Q: What is the target, and where does the binder sit on it?

A: It is a hemerythrin HHE cation binding domain-containing protein from Sphingomonas palmae, possibly just one domain of it. The site is a mostly helical surface, rich in charged side chains, and the binder is a 112-residue nanobody. Every structure and outcome here is a computer prediction, with no measurement behind it.

Q: The target sequence is: MHDDHDRVHSLVAALRDQLGSDGPACAVTFARLRWSLTSDLLRHMALERLLLSRLQNTRDLRERCDQDERTFREHVARWPACAMQTRWHEYRSEFTAVLRLIEARLQFEQARRLTAAAPVGEVQRRSA

The starting nanobody, numbered sequentially rather than by an antibody scheme, is: EVQLVESGGGLVQAGGSLRLSCVASGITISGYSMAWYRQPPGNERDWVATILGSITSYADSVKGRFTVSRDNAKNTLYLQMNSLEPEDTATYYCWDYQRDIWGQGTLVTVSS

This is the structural model for those sequences.
């Protein structure tokens, strides 16, 4: 669980370093890192969903997991290699937002585990 | 001070349309994941739609009838609701998932 977080965090950081203004810093490295992120992130989300399915009062958290997975899968589907090469600036903008989403999710998961007394939905209503 | 404020709710006949607005202040919503949720009377909140950049997704129950969109210049999130049904009756909330900020909600009542 924590090893998955560290590995995904490292992949996100490495991918951010590859995002040049007119293309990746190294196309071969970027392709490898993208594949690794897709594989590791989807496995991580599947494990998190399984864990949440064994706990009470986690429907909202499971739906958030599903939302993030749908968003990530749609991003991947929109951007095969040829589209990415042809429309790099559009891709870079969207991928930057997707990387931020992944980072926020990992922070959210870690914070929840550290405060594991209440569902996030109840805490959220008080902060609004 | 950070706020999300929903508006545009009200009473509408089945088959009708409404457009909900969620105005953000104290934060910029551009580049962040925003969502619409709804809470039917006496029930838990249900996910409705999510938007991140050009990526949109919808719950099956609203797909084809609802459209989420954003106006970055107005820092506003929208939910266009068409072909409304009585089961769409709920309090609708906007949510900034990444920063964990909820609005106060706007009530939509769909009469048969």
């Amino acid at each position: 669980m924590h090893d998955d977080h560290d590995r995904v965090h490292s992949l996100v950081a490495a991918l951010r370093d590859q995002l040049g203004s007119d293309g990746p810093a190294c196309a071969v490295t970027f392709a490898r890192l993208r594949w690794s992120l897709t594989s590791d992130l989807l496995r991580h989300m599947a494990l998190e969903r399984l864990l949440l399915s064994r706990l009470q009062n986690t429907r909202d958290l499971r739906e958030r997991c599903d939302q993030d997975e749908r968003t990530f899968r749609e991003h991947v589907a929109r951007w095969p290699a040829c589209a990415m090469q042809t429309r790099w600036h559009e891709y870079r903008s969207e991928f930057t937002a997707v990387l931020r989403l992944i980072e926020a999710r990992l922070q959210f998961e870690q914070a929840r585990r550290l405060t594991a007394a209440a569902p996030v939905g109840e805490v959220q209503r008080r902060s609004a | 001070e950070v706020q999300l404020v929903e508006s545009g709710g009200g009473l509408v006949q089945a088959g009708g349309s409404l457009r909900l607005s969620c105005v953000a202040s104290g934060i910029t919503i551009s580049g962040y994941s925003m969502a619409w949720y709804r809470q039917p009377p006496g029930n838990e909140r249900d996910w409705v739609a999510t938007i991140l950049g050009s990526i949109t997704s919808y719950a099956d129950s609203v797909k084809g009838r609802f459209t989420v969109s954003r106006d970055n210049a107005k820092n506003t999130l929208y939910l266009q609701m068409n072909s409304l049904e009585p089961e769409d009756t709920a309090t609708y909330y906007c949510w900034d998932y990444q920063r964990d900020i909820w609005g106060q909600g706007t009530l939509v009542t769909v009469s048969s």

How do they meet?

A: Of the binder's loops, CDR1 lies against the target's Arg100. In CDR2, Leu52 covers the target's Thr71, Ala97, Val98 and Leu101, with Ile55 packed nearby. CDR3 reaches the target's Arg64, Asp68, Leu101 and Ala104, while the framework meets its Arg59, Gln67 and Arg70.

Q: What does Ala35→Ser in CDR1 do?

A: It is predicted to be tolerated, with no real change. Both small side chains only graze the target's Gln67, so the added hydroxyl seems to offer little. The starting design stays.

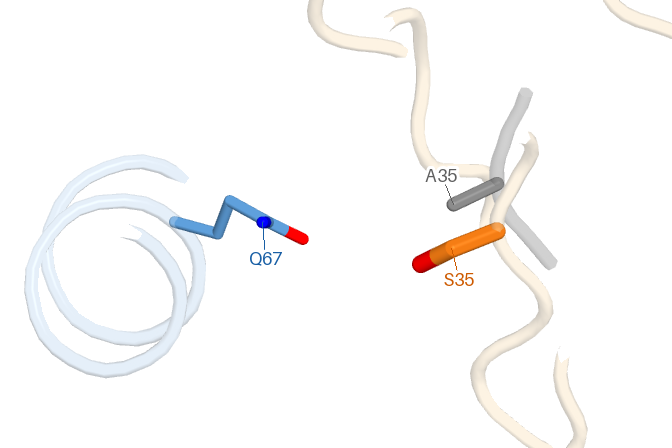
Ala35→Ser beside the target's Gln67, with the old side chain gray, the new one orange and target residues blue. Throughout, dashed lines are the polar contacts of just the one model drawn; the text counts only contacts that most of the models share.

Q: And Gly53→Val in CDR2?

A: This mutation is expected to help, and the variant becomes the best design so far. Glycine has no lasting contact, whereas valine brushes the target's Ala97, and the binder's Glu44 gains packing against the target's Arg59. Such light contact explains little; valine may also stiffen the loop.

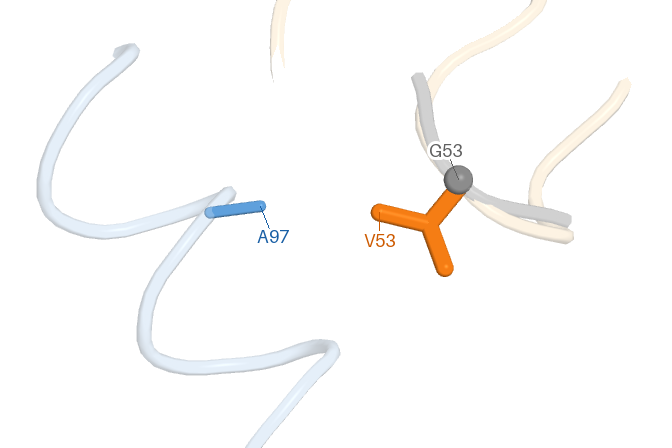
Gly53→Val and the target's Ala97.

Q: What about Ser54→Lys, next door?

A: The prediction is neutral, so it is not kept. Serine skims the target's Arg78 and Glu94, while lysine reaches Glu90 for a salt bridge. The binder's Tyr37 loses a hydrogen bond to the target's Glu63, which may offset that gain.

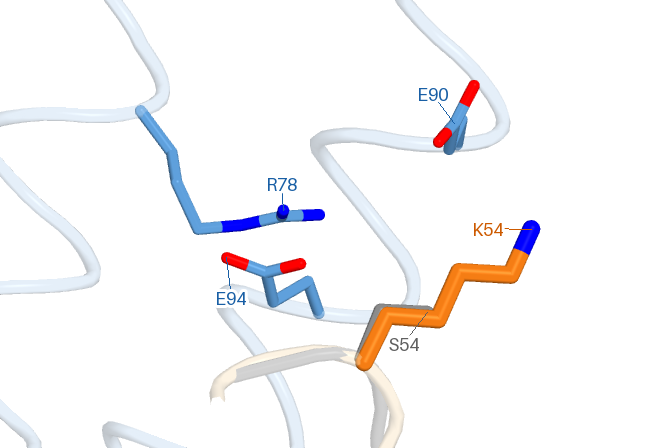
Ser54→Lys with the target's Arg78, Glu90 and Glu94.

Q: How does Leu52→Trp in CDR2 fare?

A: It is predicted to be severely damaging and is dropped. Tryptophan keeps leucine's packing on the target's Thr71, Ala97 and Val98 but misses Leu101. The binder's Tyr97 also loses Leu101, and its Gly31 loses a backbone hydrogen bond to the target's Arg100. Despite new contacts elsewhere, the bulky ring probably seats the binder less snugly.

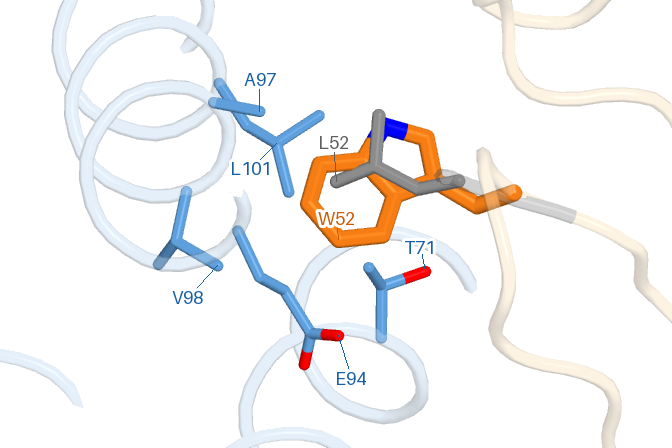
Leu52→Trp among the target's Thr71, Ala97, Val98 and Leu101.

Q: What of Ser54→Phe/Asp100→Ala, in CDR2 and CDR3?

A: The pair is expected to hurt and is set aside. Phenylalanine rests against the target's Glu90, and alanine gives up aspartate's faint contact with Arg64. The binder shifts, breaking hydrogen bonds from its Tyr37 and Tyr97 to the target's Glu63 and Asp68. Either mutation could be responsible.

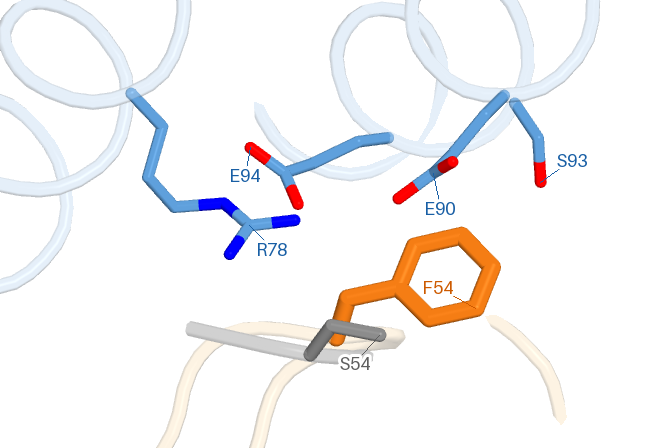
Ser54→Phe near the target's Arg78, Glu90 and Glu94.

Q: And Thr56→Arg in CDR2?

A: It is predicted to make no appreciable difference and is not adopted. Like threonine, arginine hardly reaches the target's Glu74, so the opposite charges form no salt bridge. The binder's Tyr37 and Glu44 each lose some contact, at no evident cost.

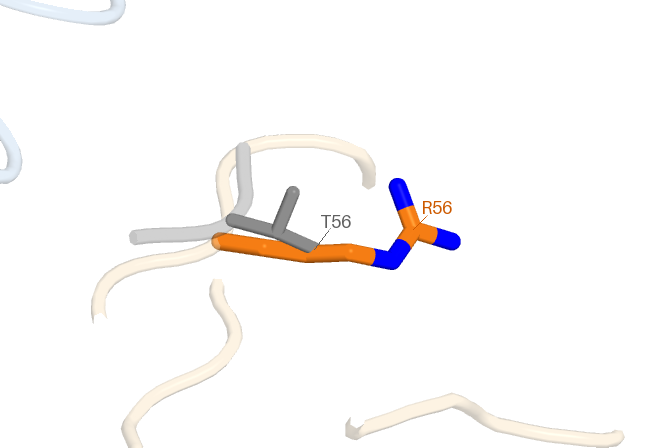
Thr56→Arg, with no target residue near enough to draw.

Q: What happens with Tyr97→Arg/Gln98→Asn in CDR3?

A: Together they are predicted to be advantageous, giving a new best design so far. Arg97 retains tyrosine's packing on the target's Gln67 and Leu101, gives up a backbone hydrogen bond to Arg64, and replaces the hydrogen bond to Asp68 with a salt bridge. It also hydrogen-bonds to Thr71. Asn98 keeps glutamine's contact with the target's Leu101, adding Ala104 and a hydrogen bond to the backbone of Arg100. Pairing charges at Asp68 is a plausible reason, but neither mutation can claim the gain alone.

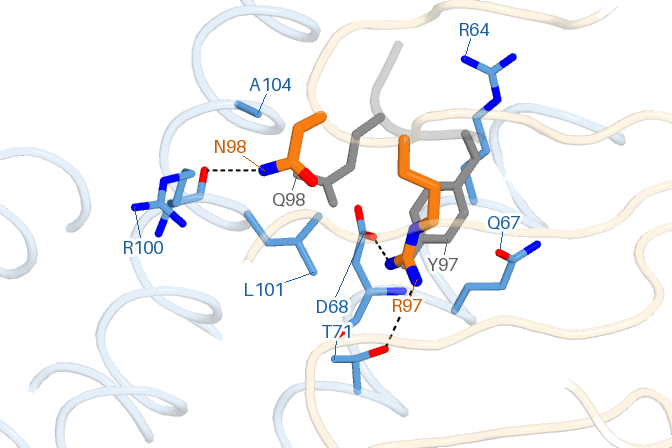
Tyr97→Arg/Gln98→Asn with the target's Gln67, Asp68, Thr71, Arg100, Leu101 and Ala104.

Q: What about Tyr32→Phe/Arg97→Lys, in CDR1 and CDR3?

A: This variant is predicted to be tolerated, though in a different pose, and is not kept. Phe32 lacks tyrosine's contact with the target's Arg100. Lys97 leaves the target's Asp68 for salt bridges with Glu90 and Glu94, close to the like-charged Arg87. Because the binder sits differently, this does not show that lysine can do arginine's job.

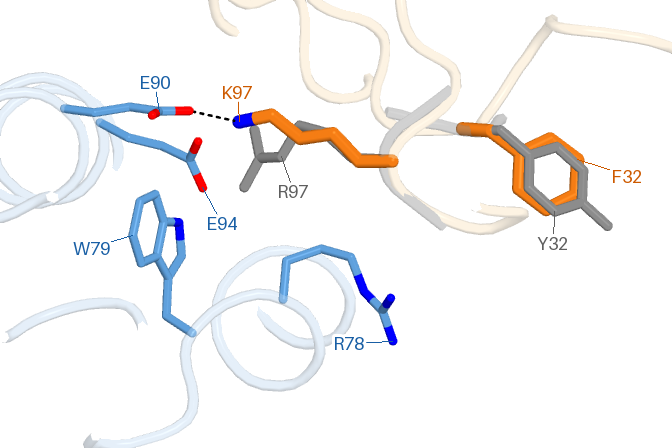
Tyr32→Phe/Arg97→Lys near the target's Arg78, Trp79, Glu90 and Glu94, with the old binder overlaid on the new pose.

Q: And Leu52→Phe/Ile55→Tyr in CDR2?

A: These are expected to hurt badly, and both are discarded. Phe52 keeps leucine's partners and adds the target's Glu94. Tyr55 hydrogen-bonds to the target's Glu74 and leans on Arg78, but abandons isoleucine's packing on Thr71, His75 and Glu94. The binder's Trp47, Ser57 and Asn98 lose packing too. The rings may be too large to lie close to the helices, though their effects cannot be separated.

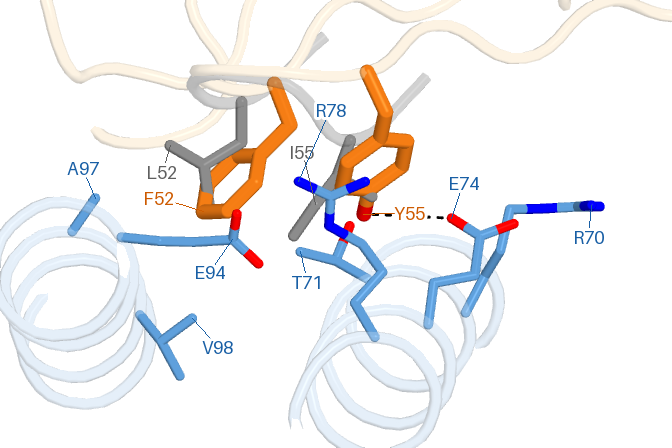
Leu52→Phe/Ile55→Tyr against the target's Thr71, Glu74, Arg78, Glu94, Ala97 and Val98.

Q: What does Trp95→Asp in CDR3 do?

A: The predicted outcome is about level, and tryptophan stays. It lies against the target's Arg64, whereas aspartate finds no steady partner despite its complementary charge. The binder adopts another pose, so it remains doubtful whether the original arrangement can spare the tryptophan.

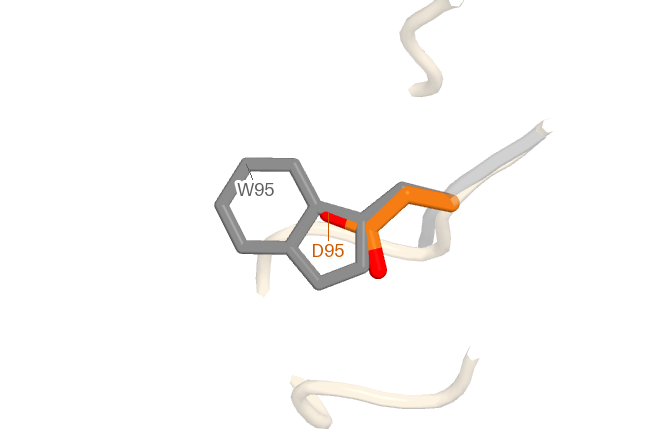
Trp95→Asp, with the old binder overlaid on the new pose and no target residue within drawing range.

Q: How about Leu52→Pro/Ile55→Leu in CDR2?

A: The combination is predicted to be highly damaging and is dropped. The old side chains pack across the target's Thr71, Glu74, His75, Glu94, Ala97 and Val98, but the variant cannot be placed reliably, so its contacts are unknown. Proline may distort the loop, or leucine's different branching may fit poorly.

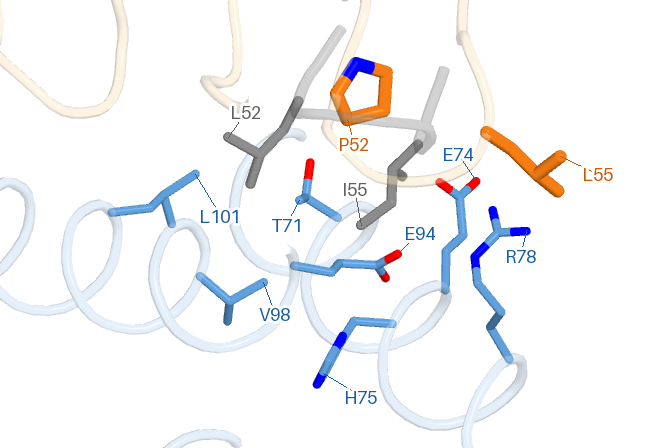
Leu52→Pro/Ile55→Leu with the target's Thr71, Glu74, His75, Glu94 and Val98.

Q: And Ser33→Met/Arg99→Asn, in CDR1 and CDR3?

A: This pair is expected to help, and it becomes the best design so far. Serine only grazes the target's Leu101, while methionine's long, flexible, nonpolar chain packs against both Leu101 and Gln67. It seems to take over from the binder's Asn98 and Arg97, which lose those respective contacts. Position 99 has no steady contact either way, making methionine the likelier contributor, though an indirect effect of removing the charge is possible.

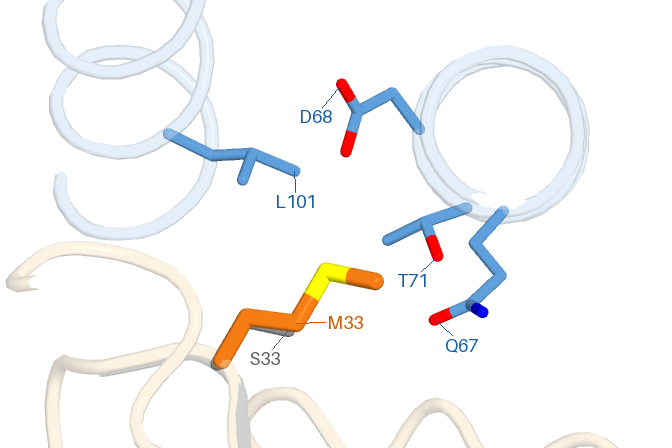
Ser33→Met with the target's Gln67, Asp68, Thr71 and Leu101.

Q: What of Met34→Leu/Ser54→Arg, in CDR1 and CDR2?

A: They are predicted to be tolerated without gain and are not retained. Neither side chain at 34 engages the target. Arg54 skims the target's Arg78 and Glu94 as serine does, and only just reaches Glu90.

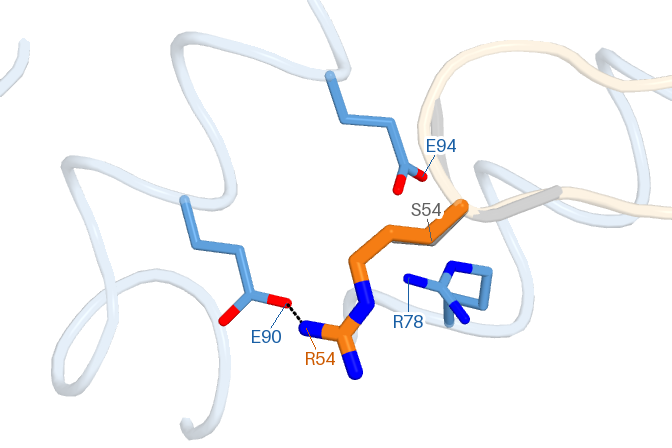
Ser54→Arg beside the target's Arg78, Glu90 and Glu94.

Q: And Met33→Asn/Ser54→Arg, in the same loops?

A: A large loss is predicted, so the pair is discarded. Asn33 still touches the target's Leu101 but loses methionine's packing on Gln67, and the binder's Tyr37 and Asn98 lose packing as well. Arg54 forms a salt bridge with the target's Glu90, close to the positive Arg87. Since the previous variant tolerates Arg54, suspicion falls on the shorter, polar asparagine.

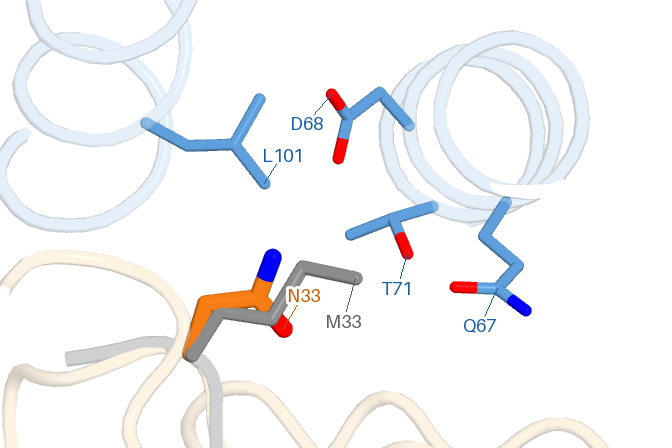
Met33→Asn with the target's Gln67, Asp68, Thr71 and Leu101.

Q: What about Ile29→Leu/Tyr32→Ser in CDR1?

A: Little change is expected, and neither is kept. Position 29 makes no steady contact before or after. Serine loses tyrosine's packing on the target's Arg100, suggesting that this contact contributes little.

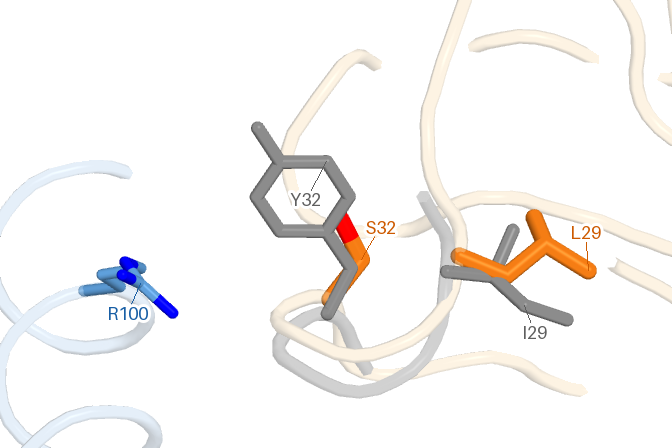
Ile29→Leu/Tyr32→Ser and the target's Arg100.

Q: How does Thr28→Asp/Ser54→Arg, in CDR1 and CDR2, fare?

A: It is predicted to be tolerated but no better, so it is left out. Neither threonine nor aspartate at 28 engages the target. Arg54 trades serine's light contacts for a salt bridge to the target's Glu90, which may be worth little at the edge of the site, where water competes.

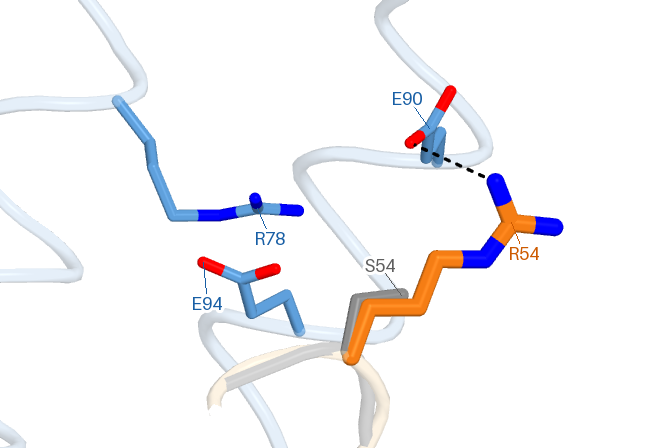
Ser54→Arg near the target's Arg78, Glu90 and Glu94.

Q: And Ser54→Arg alone?

A: It is predicted to be neutral, and serine stays. Arginine merely brushes the target's Glu90 along with serine's neighbours, Arg78 and Glu94. This strengthens the inference that Met33→Asn drives the loss when the two are combined.

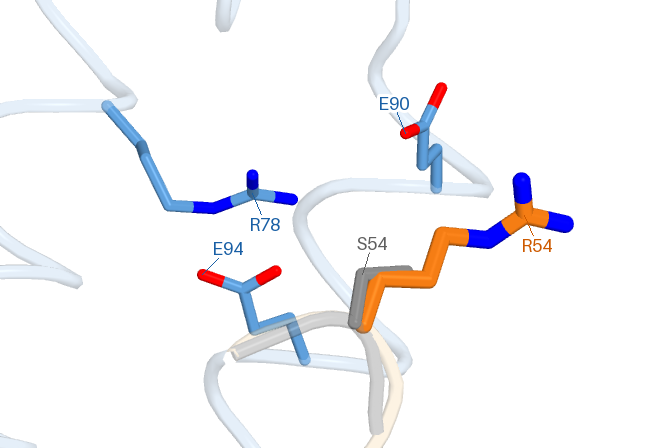
Ser54→Arg with the target's Arg78, Glu90 and Glu94.

Q: Which design is best overall?

A: The one carrying Ser33→Met/Gly53→Val/Tyr97→Arg/Gln98→Asn/Arg99→Asn. It is predicted to bind far better than the start, with a confidently modelled interface. Its sequence is: EVQLVESGGGLVQAGGSLRLSCVASGITISGYMMAWYRQPPGNERDWVATILVSITSYADSVKGRFTVSRDNAKNTLYLQMNSLEPEDTATYYCWDRNNDIWGQGTLVTVSS

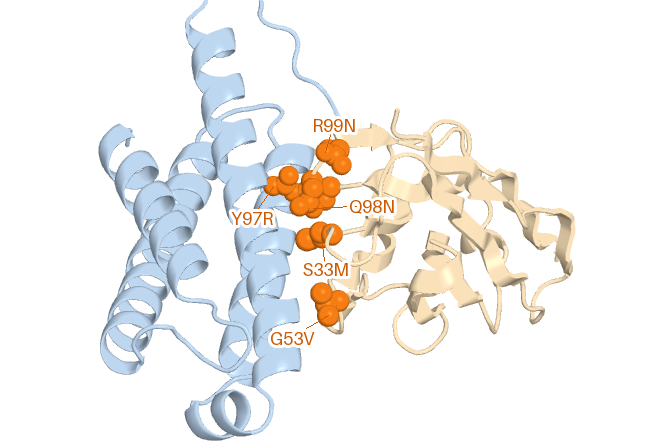
The final complex, with the target pale blue, the binder pale orange and side chains that differ from the start as orange spheres.

Q: What does this target want from a binder?

A: The predictions favor aliphatic packing against its helices. The binder's Leu52 covers the target's Thr71, Ala97 and Val98, Ile55 meets Thr71, Glu74, His75 and Glu94, Val53 rests on Glu94, and Met33 spans Gln67 and Leu101.

Around that, they favor matched polar and charged groups. In CDR3, Arg97 and Asp100 pair with the target's Asp68 and Arg64, while Asn98 sits against Ala104. The framework's Glu44 and Asp46 pair with the target's Arg59, and Tyr37 and Trp47 meet Glu63 and Gln67, though these framework residues are never varied.

The predictions disfavor tryptophan at binder position 52, the aromatic or proline-containing pairs at 52 and 55, and probably a short polar side chain at 33. Extra positive charge at 54 or 56 brings no expected gain, so close packing looks more valuable than additional salt bridges at the rim.